# A nanobody against a DUF559 domain

The target was a DUF559 domain-containing protein from Agreia sp. Leaf210.

Target sequence: MSFFAAFQEQLGDLRNGARVLVKKRGQLRSMSLDILGTSHGQRFAIEYDGEYYHRGKTDHDLAKTAALLDAGYAVVRIREKPLPAVALSHPHLRQIDFGYPRTQKDSGIKAMLAPVVEEATEWLEKLN

Starting nanobody: EVQLVESGGGLVEAGGSLRLSCVASGLTSSIVIMAWFRQVPGQEREFVSHIVWLDGTTYYADSVKGRFTISRDNAKNAMYLQMNELKPDDTAVYYCAADRVHTLDDTGPQWYFFWGQGTQVTVSS

Folding the sequences together gives this model.
């Protein structure tokens, strides 16, 4: 079970790994979004930030988040512990901490993701 | 804020031509993509064509390819749709749309935040 599969079950009509073009400093810049969707006219992106891949890259994560917020997207970042939150406060940004337990079984993965998926989904539905 | 205003709609005979214009105003420097959609009552908005604002890359729905040409004038913040060989099936309200993000490989109207009020095109047989 992946975050995309769990979110798709709740929200439907999502795009996994969509590429988008934004304008940055007068140039087109492409970026990949883990999860892209809309909910009642609100466009949103959900990014899962694994600790290993995002270690030491909080400034890059902040810049990507700011670009999406400037473009009118709501943004959810799911940050694997101990990654720090991106240093940005915005009414359309929600940051959620997530940690895998030290011991887990395959049957427990859905239950482990559910609280984060529910928090993100509830927050997105209240934006409007 | 971006505002879009369409013009150029009207009544035209089948086989004829029409040119639509869309002028953008407000915070237009943030626009990355502009598009034409059309809608027939009782149906969802249909993608017609888009143009990537900075590099001029264009894309067309299969139903209009070869007959319609999208273009831009960056100095006037204007987009145009030249519609040739018009058919009664082209009858619709045509909408200008724009966004600060271009979602690659997805032409859906859900990805556009800014919309004009629409202009009616009626093609008589």
């Amino acid at each position: 079970m992946s975050f995309f599969a769990a979110f798709q079950e709740q929200l439907g009509d999502l795009r996994n790994g969509a590429r988008v073009l934004v304008k940055k400093r007068g140039q087109l810049r492409s970026m990949s979004l883990d999860i892209l969707g809309t909910s009642h006219g609100q466009r949103f992106a959900i990014e899962y930030d694994g600790e290993y891949y995002h270690r030491g890259k909080t400034d890059h994560d902040l810049a990507k988040t700011a670009a999406l917020l400037d473009a009118g997207y709501a943004v959810v970042r799911i940050r694997e512990k101990p990654l720090p939150a991106v240093a940005l406060s915005h009414p359309h940004l929600r940051q959620i901490d997530f940690g895998y337990p030290r011991t887990q079984k395959d049957s427990g993965i859905k239950a482990m993701l559910a609280p984060v998926v529910e928090e993100a989904t509830e927050w997105l539905e209240k934006l409007n | 804020e971006v505002q879009l205003v369409e013009s150029g709609g009207g009544l035209v005979e089948a086989g004829g031509s029409l040119r639509l214009s869309c002028v953008a105003s407000g915070l237009t420097s943030s626009i990355v993509i502009m598009a034409w959609f059309r809608q027939v009552p009782g149906q969802e908005r249909e993608f017609v064509s888009h143009i990537v604002w900075l590099d001029g890359t264009t894309y067309y729905a299969d139903s209009v390819k070869g007959r319609f040409t999208i273009s831009r004038d960056n100095a006037k913040n204007a987009m145009y749709l030249q519609m040739n060989e018009l058919k009664p099936d082209d009858t619709a309200v045509y909408y200008c749309a724009a966004d600060r993000v271009h979602t690659l490989d997805d032409t859906g109207p859900q990805w556009y935040f800014f919309w004009g009020q629409g202009t009616q095109v009626t093609v008589s047989s």

The site centered on a target strand running from R19 to K23, flanked by the target's R15, L36 to T38, R43 and Y73. The binder's CDR3 lay along this strand, with CDR1 and CDR2 at one end. Numbering is sequential along each chain rather than by an antibody scheme, and residues belong to the binder unless assigned to the target.

All structures and binding effects here came from computation, not experiment. Each round was compared with the working design, the best found up to that point.

## The strand and its flanks

Round 1 made L54A/L104R, and the predicted association was strongly disfavored relative to the starting design. L54, in CDR2, had rested on target Q27 and L28. L104, in CDR3, had formed a backbone hydrogen bond with target R19 and packed against it and target L21. The variant had no reliable pose. An arginine beside a target arginine may have been repelled, but the shortening at 54 could also have mattered.

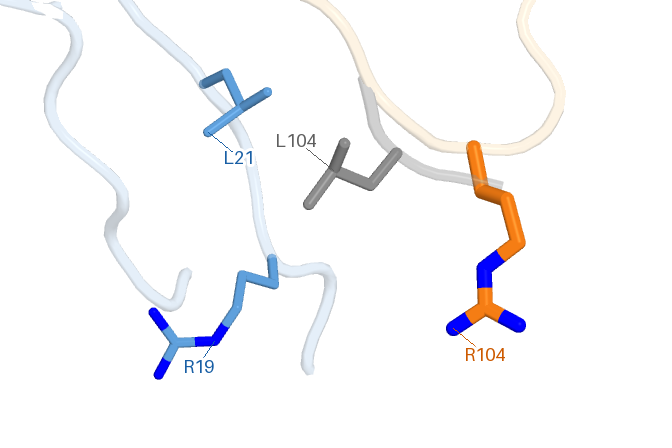
L104R near target R19 and L21, with the old side chain gray, the new one orange and target residues blue. Dashes in these pictures mark polar contacts in a single prediction; the description keeps to bonds found in a majority of the models.

For Q110L/W111F in round 2, the computed call on binding was flat, and the starting design stayed. In CDR3, Q110 had packed on target T38, which leucine only grazed. Phenylalanine kept the tryptophan's contacts with target L36, G37 and T38 and reached target R15, but the backbone hydrogen bond to target R43 disappeared. F113 also gained contact with target T38, so gains may have offset losses.

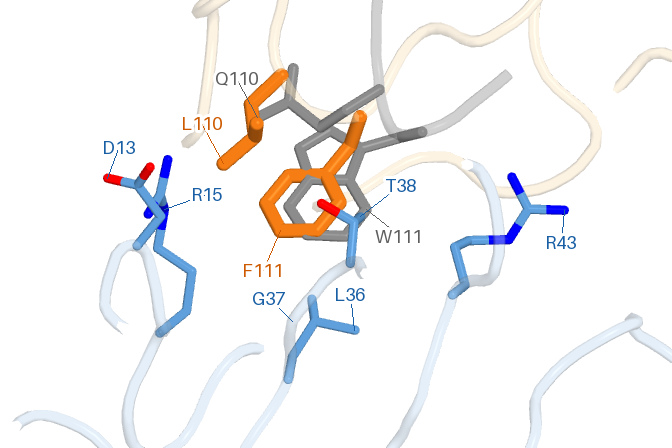
Q110L/W111F with target D13, R15, L36, G37, T38 and R43.

With S29E/H102K in round 3, the binder was expected to grip more loosely, and the pair was dropped. Position 29, in CDR1, kept its backbone hydrogen bond to target K23, and position 102 still paired with and packed on target L21. However, L104 lost its hold on target R19 and L21. New hydrogen bonds from T103 and D105 to target R15 apparently did not make up for this loosening along the strand.

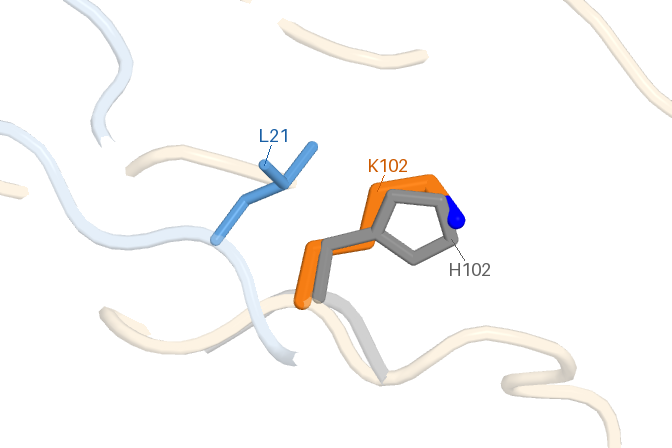
H102K beside target L21.

## The CDR2 edge

Round 4 made L54E, and its predicted association was favored, making it the working design. Leucine had touched target Q27 and L28, whereas glutamate touched only the latter. A negative charge might suit a surface rich in lysine and arginine, but no new salt bridge appeared, and the contacts did not explain the gain.

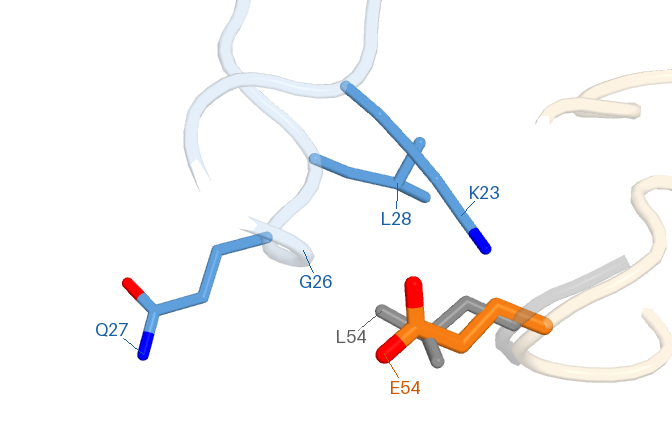
L54E near target K23, G26, Q27 and L28.

## CDR3 and the neighboring loops

For T103M/D106F in round 5, predicted binding was sharply down, and the pair was discarded. T103 had packed on target V20, and D106 had formed a salt bridge with target R15. No dependable pose emerged. Phenylalanine could not supply that charge pairing, and methionine may have been too long for its place, though the two effects could not be separated.

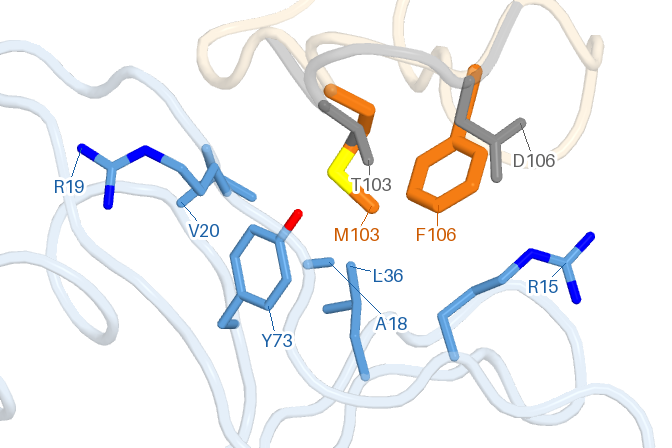
T103M/D106F with target R15, R19, V20, L36 and Y73.

Once E54L/W111F was made in round 6, the modelled grip was far looser, and the working design stood. E54 had touched target L28, while W111 had spread across target R15, L36, G37, T38 and R43. The variant could not be placed with confidence. It undid the gain of round 4 and shrank a broadly packed ring. Since W111F had been tolerated alongside Q110L, its effect probably depended on its neighbors.

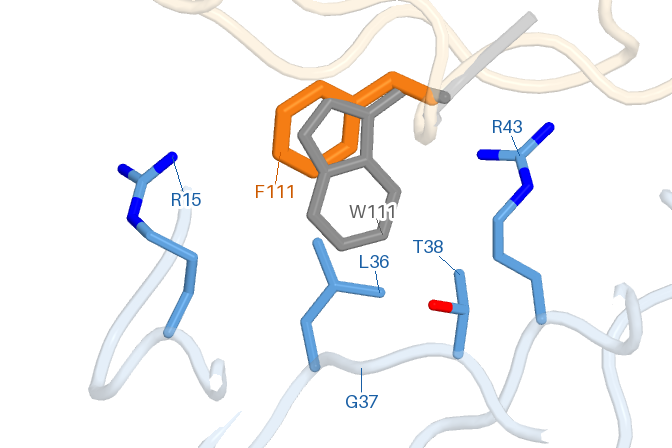
W111F with target R15, L36, G37, T38 and R43.

Round 7 made S29G/T103V, and the predicted association was favored, so both changes joined E54 in the working design. Glycine preserved the hydrogen bond to target K23, which required only backbone. Valine has nearly the shape of threonine, with a methyl in place of the hydroxyl, and it packed on target L36 as well as V20. A better match to these nonpolar residues was a plausible cause, although neither change was tested alone.

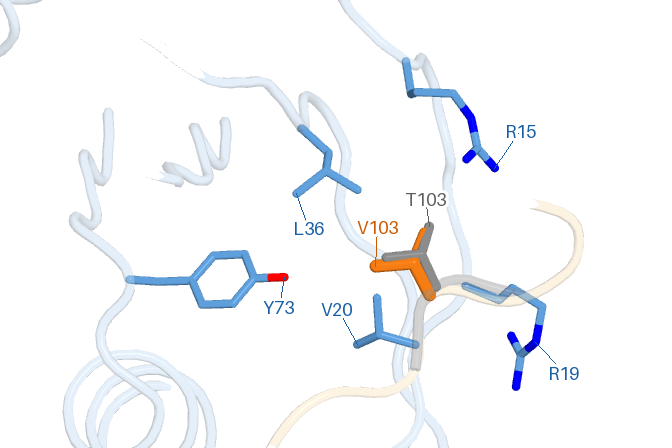
T103V with target R15, R19, V20, L36 and Y73.

## Side chains along CDR3

For H102L/F113K in round 8, the computed call was that binding went up, and both changes were carried forward. Like histidine, leucine paired its backbone with target L21 and packed against it. Position 113, late in CDR3, only brushed target R43 before and after, while W111 gained contact with target R15. A nonpolar neighbor may have suited target L21, but the contacts did not show which change helped.

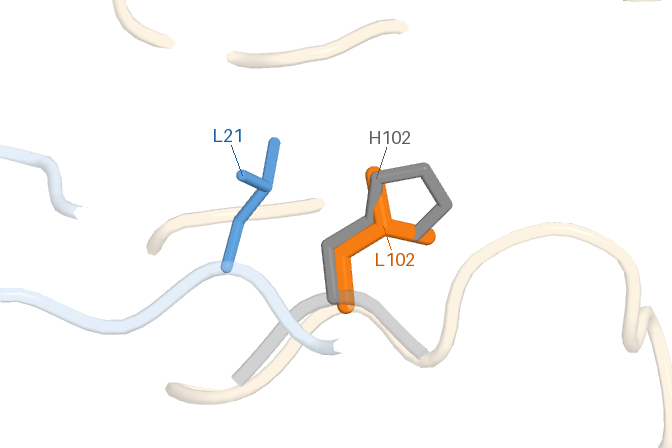
H102L beside target L21.

With L104W in round 9, the binder was predicted to hold more loosely, so leucine stayed. Tryptophan retained the backbone bond and packing with target R19 but lost target L21, and W111 lost target R15. The bulky ring evidently fitted less well where leucine had spanned two strand side chains.

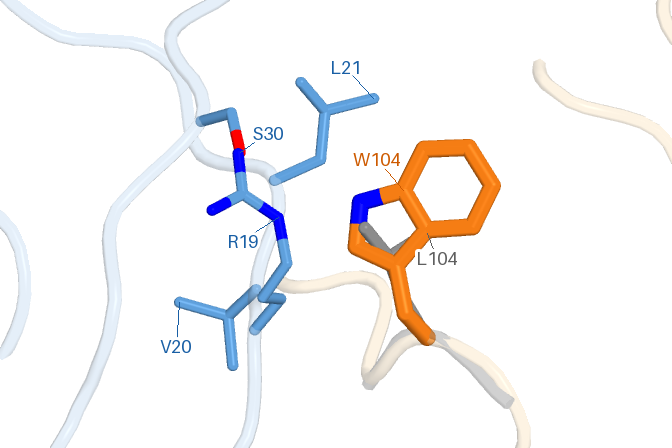
L104W with target R19, V20, L21 and S30.

Round 10 made L102A, whose predicted association was on par with the working design, which kept L102. Alanine maintained both the backbone bond and the packing with target L21. V52 gained contact with that same residue, while V103 lost target V20. A methyl group therefore seemed sufficient at 102.

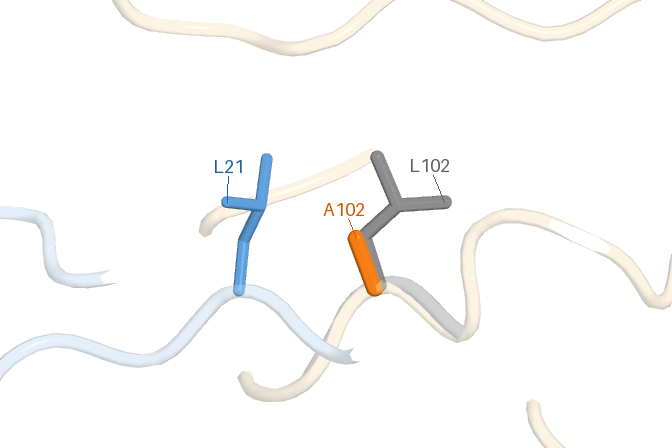
L102A beside target L21.

## Charged positions in CDR3

For D105M/K113R in round 11, predicted binding was flat, and neither change was kept. Neither aspartate nor methionine at 105 had a lasting contact with the target. Arginine at 113 grazed target R43, as lysine had, and also target G72. Both side chains appeared peripheral to the interface.

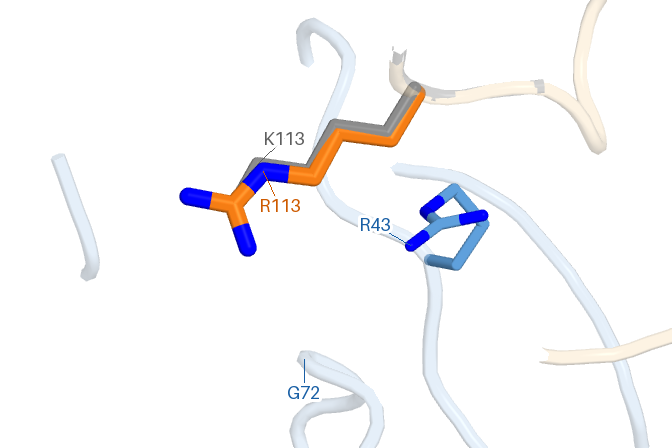
K113R near target R43 and G72.

Once D99L/L104E was made in round 12, the expected grip was much looser, and the pair was rejected. D99 had formed a salt bridge with target R43, and L104 had packed on target R19 and L21. The variant had no trustworthy pose. Leucine at 99 removed a charge partner, while glutamate at 104 put charge at a nonpolar contact, and either could have been responsible.

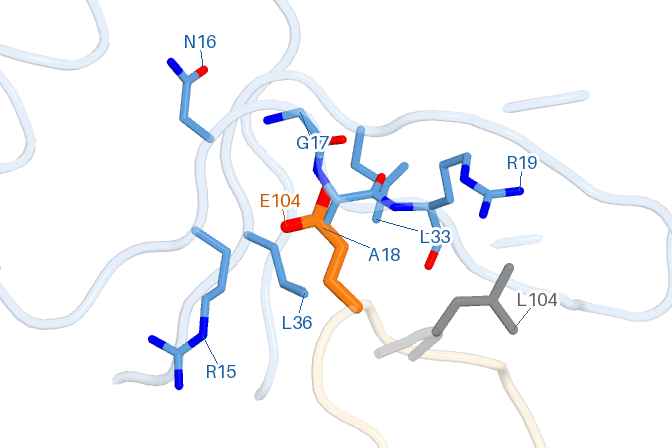
L104E, laid onto the earlier design's pose, with target R15, N16, G17, A18, R19, L33 and L36.

Round 13 made D106K, and the predicted association was strongly disfavored, so aspartate stayed. Lysine still packed on target R15, but the salt bridge gave way to two positive charges close together, and W111 lost its contact with that arginine. V32 gained packing on target K23, and E54 formed a salt bridge with it, without rescuing the design. As a lone change, this gave the clearest evidence that charge at 106 mattered.

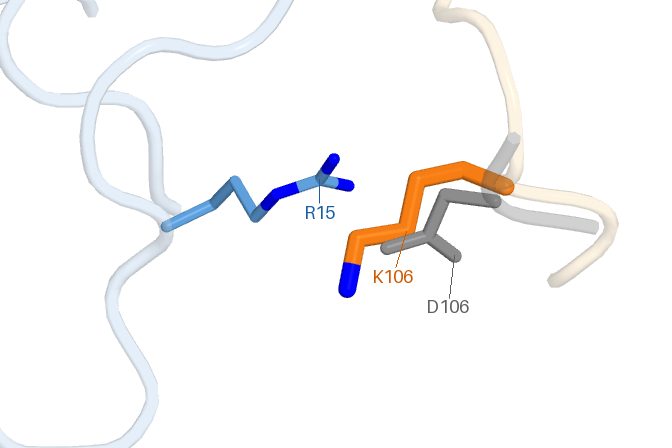
D106K beside target R15.

## The CDR3 backbone and its anchors

For L102G in round 14, the computed call was down, and leucine remained. Glycine preserved the backbone bond to target L21 but had no side chain to pack against it. V103 lost target V20 and W111 lost target R15, although V52 reached target L21 and D105 bonded with target R19. Because alanine had been tolerated, the likely costs were the missing side chain and glycine's greater flexibility.

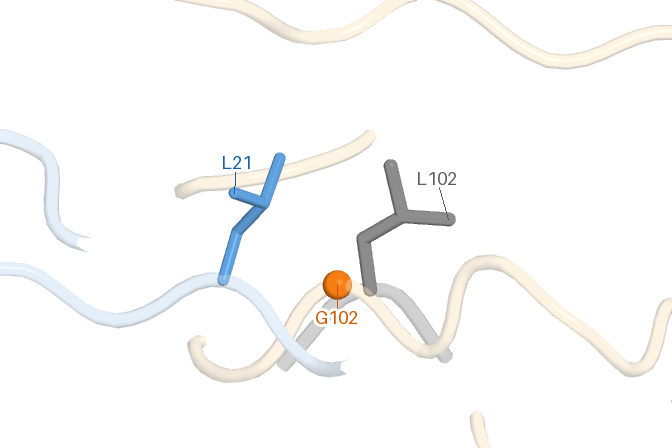
L102G beside target L21.

With D106E/W111L in round 15, the binder was predicted to grip far more loosely, and both changes were dropped. Glutamate preserved the salt bridge with target R15. Leucine kept the backbone bond to target R43 but lost all the tryptophan's packing, and Q110 lost target T38. The missing aromatic surface was the likelier cause, though a cost from the longer acid could not be excluded.

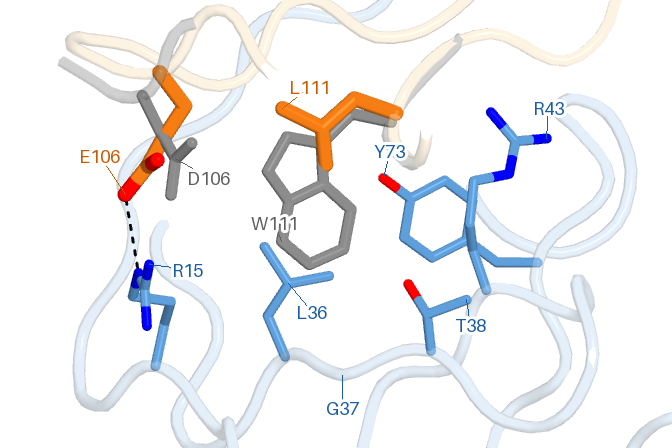
D106E/W111L with target R15, L36, G37, T38, R43 and Y73.

Round 16 made D105P, whose predicted association was disfavored, leaving the working design unchanged. Neither residue held a steady target contact, and the only gain was V32 packing on target K23, so the contacts did not explain the decline. Since methionine had been tolerated in round 11, proline may have constrained the backbone between L104 and D106.

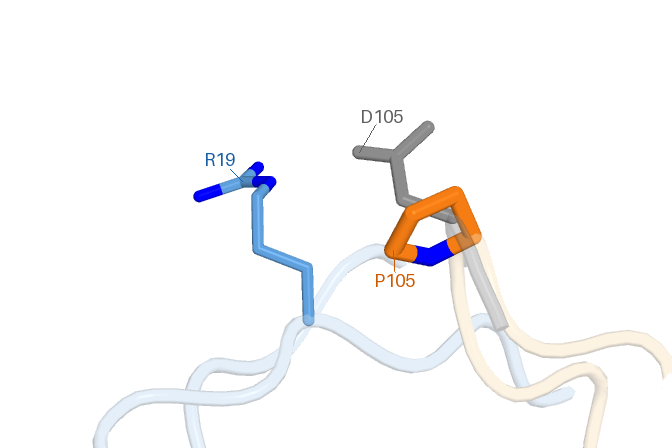
D105P near target R19.

## The interface as a whole

The best design came from round 8 and carried S29G/L54E/H102L/T103V/F113K. It was predicted to bind far better than the starting nanobody, with a confidently modelled interface.

Final sequence: EVQLVESGGGLVEAGGSLRLSCVASGLTGSIVIMAWFRQVPGQEREFVSHIVWEDGTTYYADSVKGRFTISRDNAKNAMYLQMNELKPDDTAVYYCAADRVLVLDDTGPQWYKFWGQGTQVTVSS

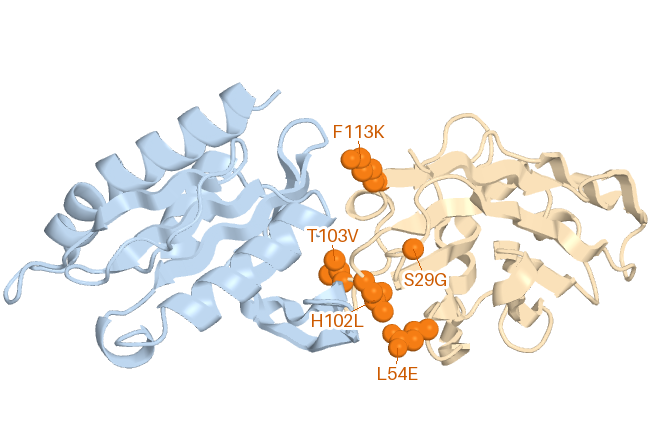
The whole final complex, with the target pale blue, the binder pale orange and side chains that differ from the start as orange spheres.

The predictions favored a CDR3 that paired with the target strand, through backbone bonds from 102 to target L21 and from 104 to target R19. Compact nonpolar side chains suited this stretch: V101 against target V20, V22 and Y73, leucine or alanine at 102, valine at 103 and leucine at 104.

Around that core, the favored designs kept D99 opposite target R43, D106 opposite target R15, and a broad aromatic side chain at 111, most dependably tryptophan, over target L36 to T38. Glutamate was preferred to leucine at 54, while position 29 contributed through its backbone.

The predictions argued against lysine at 106, glycine at 102, tryptophan at 104 and proline at 105. On the weaker evidence of paired changes, they also discouraged charge at 102 or 104, loss of the acid at 99, and leucine at 111.